# A nanobody against phosphoglucosamine mutase

The target is phosphoglucosamine mutase from a Synergistota bacterium, possibly a single domain: MLLCDSRGRTLDGDIMLWVIGRWFAKRGVLGAGVTATVMSNMVLEDLLAEDGIKVFRCPVGDRYVLDTMRREGARIGGEQSGHIIALEYANTGDGLCAGILFLKAVAELGEDISTLADRFERYPQVLRNMRVDDKDRIMTSPLVGAAAEEAERLLKGRGRMLLRPSGTEPLIRIFAESRDAGLMNQAADIMEAAIKKAVENHG

The starting binder is a nanobody: DVQLQASGGGSVQAGGSLRLSCVASQNILRFIDTGWYRQVPGSQRERVALIQFGKIFYAGSVEGRFTISRDNAKNSIYLQMNNLKPEDSAVYYCRAASDDDYWGQGTQVTVSS

Modelled complex:
């Protein structure tokens, strides 16, 4: 199910977690916080922190979301894609149920969907796919390690960077996110250059 | 694929200190979450300390006494435990998460009164 605001903007699972999470907190049923995957935008943490609500991150997948919810004591969790798990209603993601819960939360909080969409100012993100010959060699390379330290220092407190080897393809994905798009791109550039050099040094 | 090796546990008197270490077999920037959990028999694992996107979170029971840190060059995370209390006795597990969820084998911490 695809939800849109009055201007046709698509509402994803991250904004649903923000709104439903606040609604659960108001009702005293939130538990320890909200569970989201590694792919959820950093703005989710920022906005939930305004209400004292923690976010617990997990790998992509409903199984991981549910396992993390149980371990941390969170009663709502989900993915950016819109797969929401609310333990008061169901143990699995349900796009239709999530949409209904979101609309009910909006109504009971007395909020406006377009205003919420305006407030949910997503951090810029970049994903770069780097073809490599040996994922394990690259992921253990001292060149890549040193570059990762430099990129993390650049982003300190202002963004994040993650290296994600593909499970099935000869790719390493560089993920970077920052409210400062310049810093985001610089971090990604540092990592791309290091991976290219590590690939060239094979042999 | 990814292995986590935890070490540094042991026996100590109340008020003492221990430093736990966890070494990852791959670049630590692969993981979005790195942290320490602990477990006593018959209970669920509880979060002790977490690094998530450079932000650090502690359980209320250890805040001010425990310090988590990372060394990216050594692919390691550490837990410095000061002013230990008998209720801190547990098996301590390091955890790293990204596309998959990885756990170390655990290291026993025993604090005697």
């Amino acid at each position: 199910m695809l939800l849109c605001d009055s201007r046709g903007r698509t509402l994803d699972g991250d904004i649903m977690l923000w709104v439903i999470g606040r609604w659960f907190a108001k009702r005293g049923v939130l538990g320890a916080g909200v569970t989201a995957t590694v792919m959820s935008n950093m703005v989710l943490e920022d906005l939930l922190a305004e209400d004292g609500i923690k976010v617990f991150r997990c790998p992509v997948g409903d199984r991981y979301v549910l396992d993390t919810m149980r371990r941390e004591g969170a009663r709502i969790g989900g993915e950016q894609s819109g797969h929401i798990i609310a333990l008061e209603y169901a143990n699995t993601g349900d796009g239709l149920c999530a949409g209904i819960l979101f609309l009910k939360a909006v109504a009971e909080l007395g909020e406006d969907i377009s205003t919420l969409a305006d407030r949910f100012e997503r951090y810029p993100q970049v994903l770069r796919n780097m073809r490599v010959d040996d994922k394990d060699r690259i992921m253990t390379s001292p060149l890549v390690g040193a570059a990762a330290e430099e990129a993390e220092r650049l982003l300190k407190g202002r963004g994040r960077m993650l290296l994600r080897p593909s499970g099935t393809e000869p790719l390493i994905r560089i993920f970077a996110e920052s409210r400062d798009a310049g810093l985001m791109n610089q971090a990604a550039d540092i990592m791309e250059a290091a991976i290219k050099k590590a690939v060239e040094n094979h042999g | 694929d990814v292995q986590l090796q935890a070490s540094g546990g042991g026996s100590v008197q109340a008020g003492g200190s221990l430093r736990l270490s966890c070494v990852a077999s791959q670049n630590i920037l692969r993981f979005i979450d790195t942290g320490w959990y602990r477990q006593v028999p018959g209970s669920q694992r509880e979060r002790v300390a977490l690094i998530q996107f450079g932000k650090i979170f502690y359980a209320g029971s250890v805040e001010g006494r425990f310090t988590i840190s990372r060394d990216n060059a050594k692919n390691s995370i550490y837990l410095q435990m000061n002013n230990l209390k008998p209720e801190d006795s547990a098996v301590y597990y390091c955890r790293a998460a990204s596309d998959d969820d990885y756990w170390g084998q655990g290291t026993q911490v025993t604090v005697s009164s």

The target site spans strands around Arg57 and Leu162, loops around Val38 and Pro59, and helices carrying Arg71 and Ala148. Both chains are numbered sequentially, without an antibody scheme. Every structure and binding effect described here is predicted by computation, not measured.

Each mutant is compared with the parent sequence, the best design so far. The starting nanobody has no reliably modelled position on the target.

## The CDR loops

What happens when Ile32 in CDR1 changes to Phe?

Prediction: binding is essentially unchanged. Neither version docks convincingly, so there are no contacts to interpret, and the parent sequence stays.

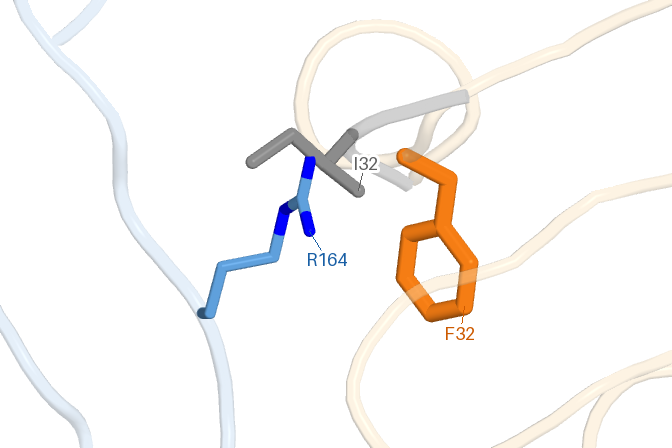
Ile32 to Phe near target Arg164, with the old binder overlaid on the new pose; old side chains are gray, new ones orange and target residues blue. The close-ups each come from a single predicted structure, whose polar contacts are dashed; the description keeps to bonds found in a majority of the models.

What about Ile32 to Val together with Asp99 to Phe in CDR3?

Prediction: the pair boosts binding and becomes the parent sequence. A defined pose appears, with Phe99 against target Val38, Met39, Leu162, Arg164 and Phe175, a largely hydrophobic patch. Val32 makes no consistent contact, but either replacement could contribute.

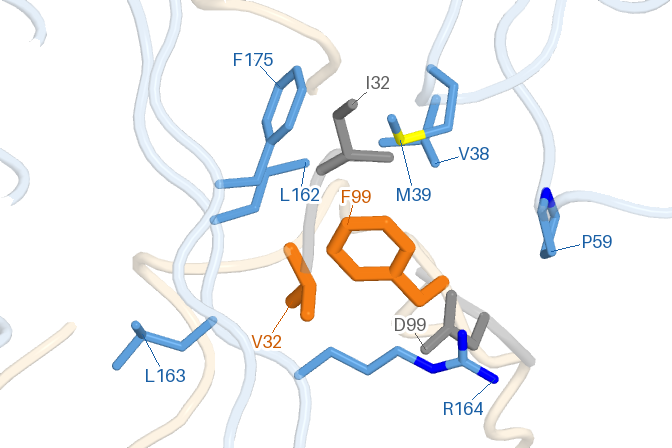
Ile32 to Val and Asp99 to Phe, with target Val38, Met39, Leu162, Arg164 and Phe175.

How does CDR2 respond to Gln52 to Asp and Phe53 to Thr?

Prediction: binding is greatly reduced, and the pose becomes uncertain. In the parent sequence, Gln52 hydrogen-bonds to the target backbone at Val55 and Arg57, while Phe53 rests against target Glu45 and Arg160. Asp lacks the amide donor and Thr offers less surface, so either could be responsible.

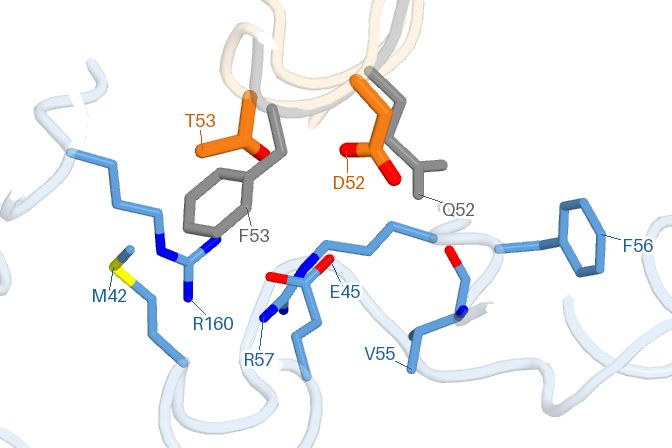
Gln52 to Asp and Phe53 to Thr, with target Glu45, Val55, Arg57 and Arg160.

What does Ala97 to Ile do in CDR3?

Prediction: binding is improved, and Ile97 is carried forward. Alanine only grazes target Pro59, whereas isoleucine lies against both Cys58 and Pro59, probably filling space that a methyl group cannot. Binder Asn27 also gains a hydrogen bond to the backbone of target Met139.

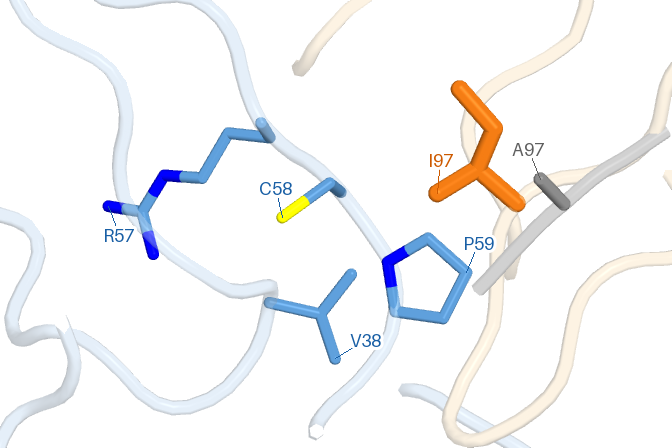
Ala97 to Ile, with target Val38, Arg57, Cys58 and Pro59.

## Position 31 and the CDR3 face

What follows from changing Phe31 in CDR1 to Met?

Prediction: binding stays about level, so Phe31 remains. Methionine gives up target Leu162 but keeps Ala148, Met161 and Leu163. In this pose, a flexible hydrophobic chain seems able to stand in for the ring.

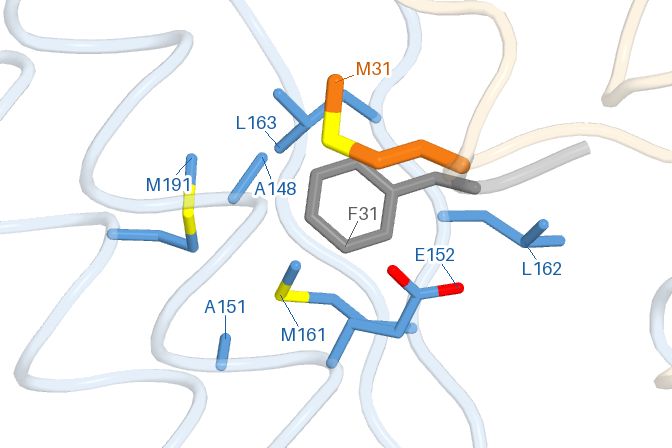
Phe31 to Met, with target Ala148, Met161, Leu162 and Leu163.

And Arg95 to Lys in CDR3?

Prediction: this replacement sharply diminishes binding, leaving no dependable pose. Arg95 sits near target Arg71, a like charge, and lysine is positive too. That contact does not explain the loss; arginine's shape or hydrogen bonding may support the loop.

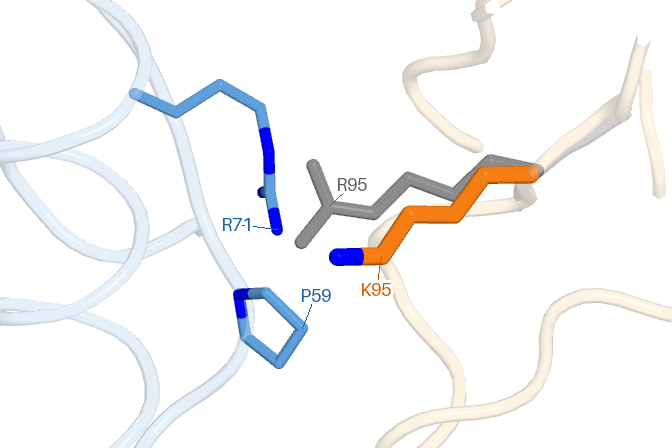
Arg95 to Lys, with target Pro59 and Arg71.

What if Phe99 goes back to Asp?

Prediction: binding is improved, and this mutant becomes the parent sequence. Asp99 trades the ring's hydrophobic patch and a backbone hydrogen bond with target Val60 for contact with Pro165. The pose shifts, and binder Phe31 gains target Met139, Val144 and a backbone hydrogen bond with Leu163. The benefit may come from this reseating of CDR1.

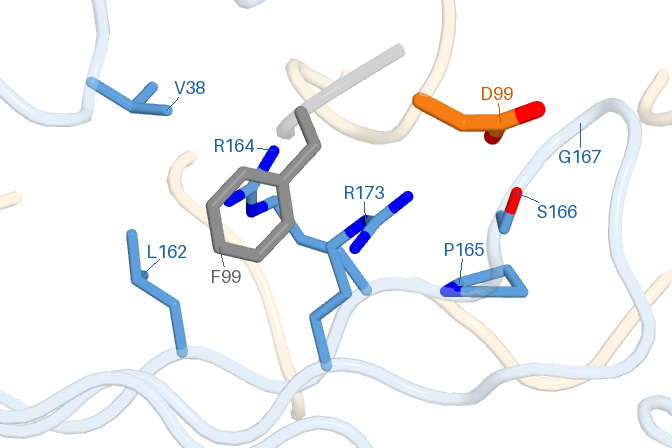
Phe99 to Asp, with target Val38, Leu162, Arg164 and Pro165.

How does Phe31 to Met fare in this parent sequence?

Prediction: binding falls steeply. Methionine again meets target Ala148, Met161 and Leu163, but loses the ring's contacts with Met139 and Val144 and the backbone bond with Leu163. The same replacement probably costs more now because Phe31 has a different job in the shifted pose.

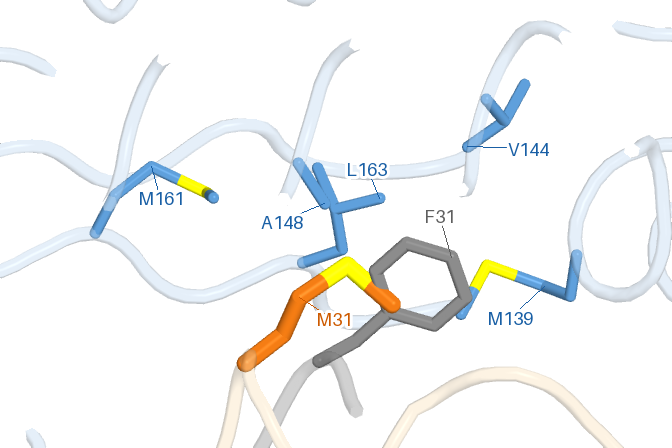
Phe31 to Met, with target Met139, Val144, Ala148 and Leu163.

What comes of Arg95 to Asp with Ile97 to Val?

Prediction: binding is much reduced, with no settled pose. Arg95 here hydrogen-bonds to the backbone of target Arg57, and Ile97 touches target Val38, Arg57, Cys58 and Pro59. Asp cannot donate that bond and Val is shorter. Any attraction to target Arg71 fails to rescue the pair.

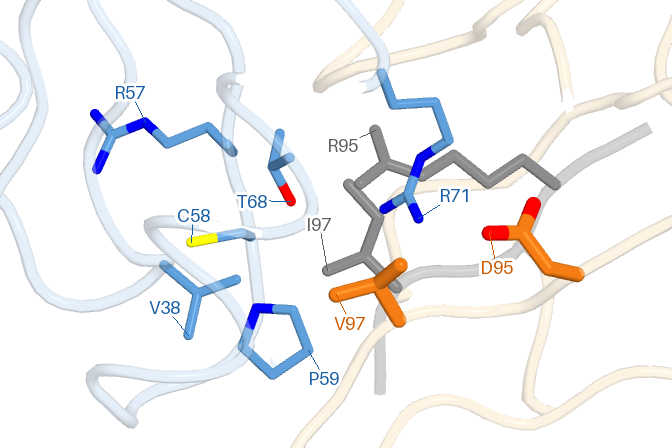
Arg95 to Asp and Ile97 to Val, with target Arg57, Cys58, Pro59 and Arg71.

What about Phe31 to Leu alongside Asp101 to Asn in CDR3?

Prediction: together they greatly diminish binding. Leu31 retains only target Ala148 and Leu163. Asn101 keeps target Pro59 but loses Tyr64 and, being neutral, the salt bridge with Arg71. Both losses are plausible causes.

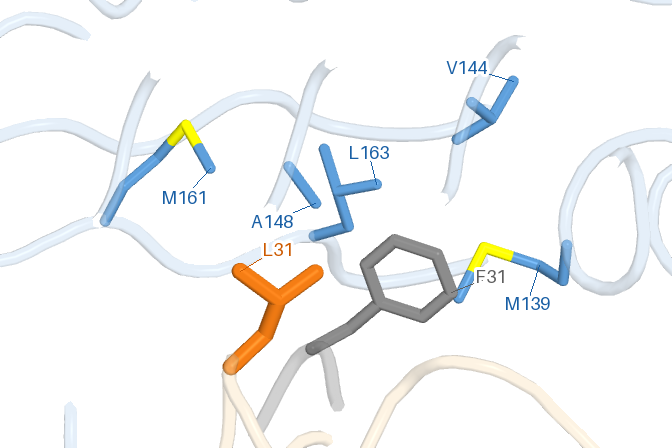
Phe31 to Leu, with target Met139, Val144, Ala148 and Leu163.

How does CDR1 take Arg30 to Gly and Phe31 to Val?

Prediction: binding drops heavily, and the nanobody can no longer be placed reliably. Glycine cannot reproduce Arg30's salt bridge with target Glu149 or its side-chain reach to Gly145. Valine is probably too short to span Phe31's patch, though the effects cannot be separated.

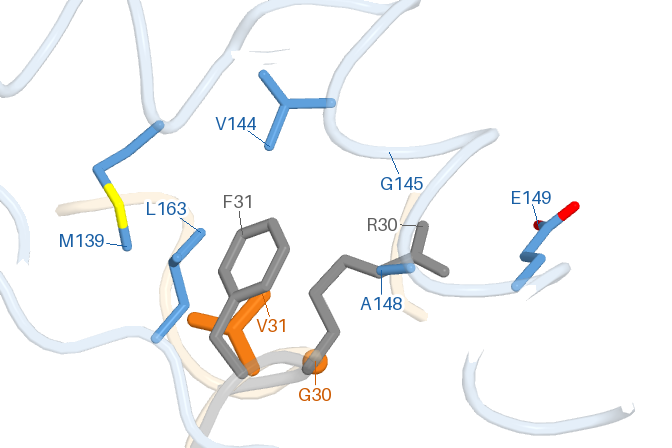
Arg30 to Gly and Phe31 to Val, overlaid on the parent sequence's pose, with target Val144, Gly145, Glu149 and Leu163.

## The CDR2 aromatic

What is the effect of Phe53 to Leu?

Prediction: binding is about the same, and Phe53 stays. Leucine keeps target Glu45 and Arg160 while losing Met42 and Arg57. Elsewhere, binder Arg47 gains a salt bridge with target Glu72 and binder Phe31 loses target Val144. The ring at 53 appears dispensable here.

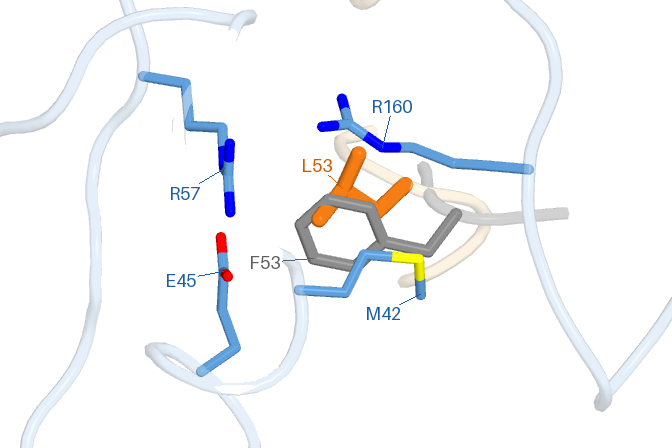
Phe53 to Leu, with target Met42, Glu45, Arg57 and Arg160.

## Around target Val38 and Pro59

What happens with Asp33 to Pro in CDR1 and Asp99 to Phe?

Prediction: the combination boosts binding and becomes the parent sequence. Asp33 only brushes the target, while Pro33 settles against its Val38. Phe99 leaves target Pro165 for Met39, Val60, Leu162 and Arg164, restoring the backbone bond with Val60. Binder Phe31 gives up target Met139 and Val144. Since Asp outperformed Phe at 99 earlier, the ring's value may depend on Pro33, which is not tested alone.

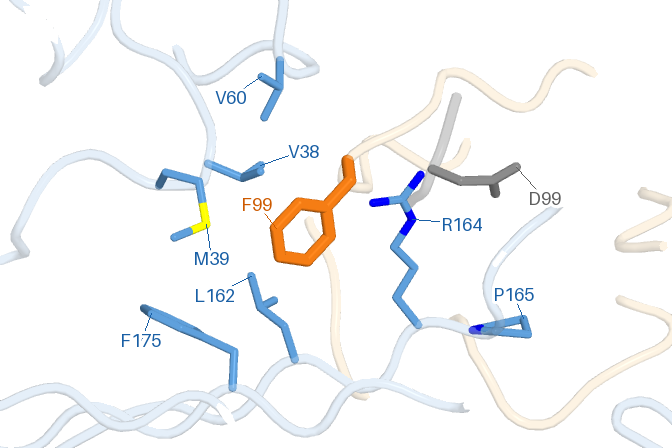
Asp99 to Phe, with target Met39, Val60, Leu162 and Arg164.

What does Ile97 to Gly do?

Prediction: binding is far weaker. Glycine has no lasting target contact where isoleucine covers Cys58 and Pro59, and binder Gln44 and Arg45 lose hold of target Arg71. As with alanine, too little side chain seems to leave this surface unfilled.

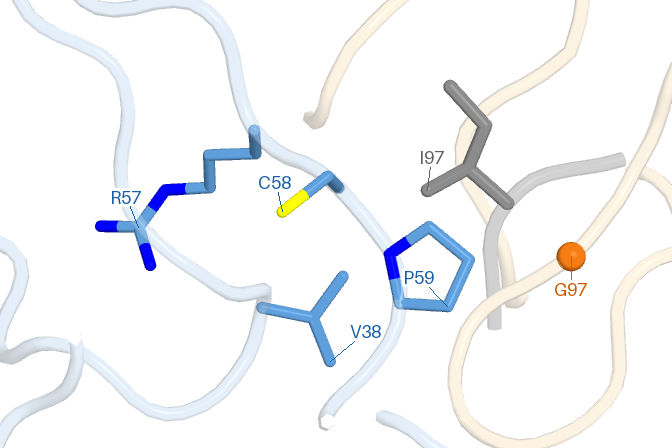
Ile97 to Gly, with target Val38, Arg57, Cys58 and Pro59.

And Phe99 to Tyr with Asp101 to Met?

Prediction: binding is strongly reduced. Tyr99 leaves phenylalanine's patch and merely skims target Pro59 and Pro165. Met101 hardly reaches target Tyr64, where Asp101 contacts both Pro59 and Tyr64. The added hydroxyl may fit poorly, but the lost charge could matter as much.

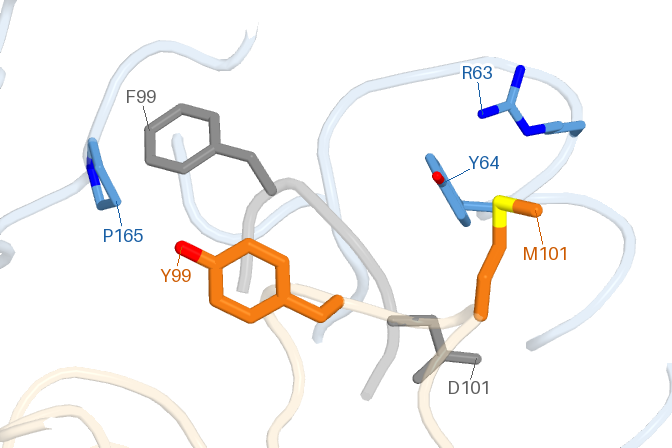
Phe99 to Tyr and Asp101 to Met, with the old binder overlaid on the new pose, near target Arg63, Tyr64 and Pro165.

## What the target wants

The best design carries Val32, Pro33, Ile97 and Phe99, with a confidently modelled interface and far better predicted binding than the start: DVQLQASGGGSVQAGGSLRLSCVASQNILRFVPTGWYRQVPGSQRERVALIQFGKIFYAGSVEGRFTISRDNAKNSIYLQMNNLKPEDSAVYYCRAISFDDYWGQGTQVTVSS

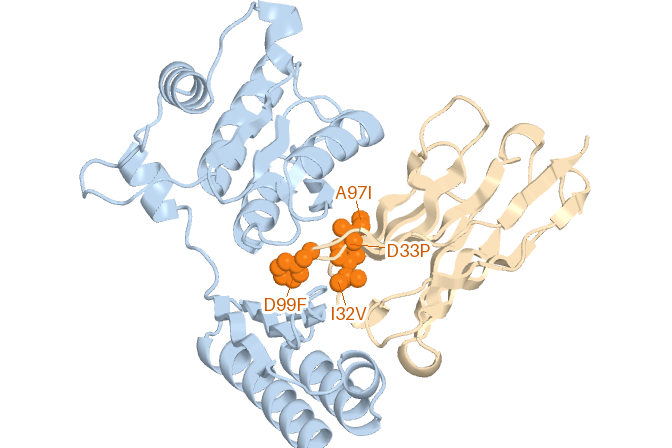
The final complex, with the target pale blue, the binder pale orange and side chains that differ from the start as orange spheres.

The predictions favor hydrophobic side chains on the binder: a sizeable aliphatic one at 97 over target Cys58 and Pro59, and Phe31 against target Ala148, Met161 and Leu163. They favor Phe99 against target Met39 and Leu162 when paired with Pro33, but Asp99 when Asp33 and Ile97 are present. Binder position 53 tolerates leucine.

Among the binder's polar residues, they favor keeping Arg95. Arg30 by target Gly145, Gln52 along the target's Val55 to Arg57 backbone and Asp101 by target Tyr64 also look worth keeping, though each is replaced only within a pair. The changes to avoid are shrinking 97, substituting 95 even with lysine, and trimming Phe31, whose tolerance for methionine depends on the pose.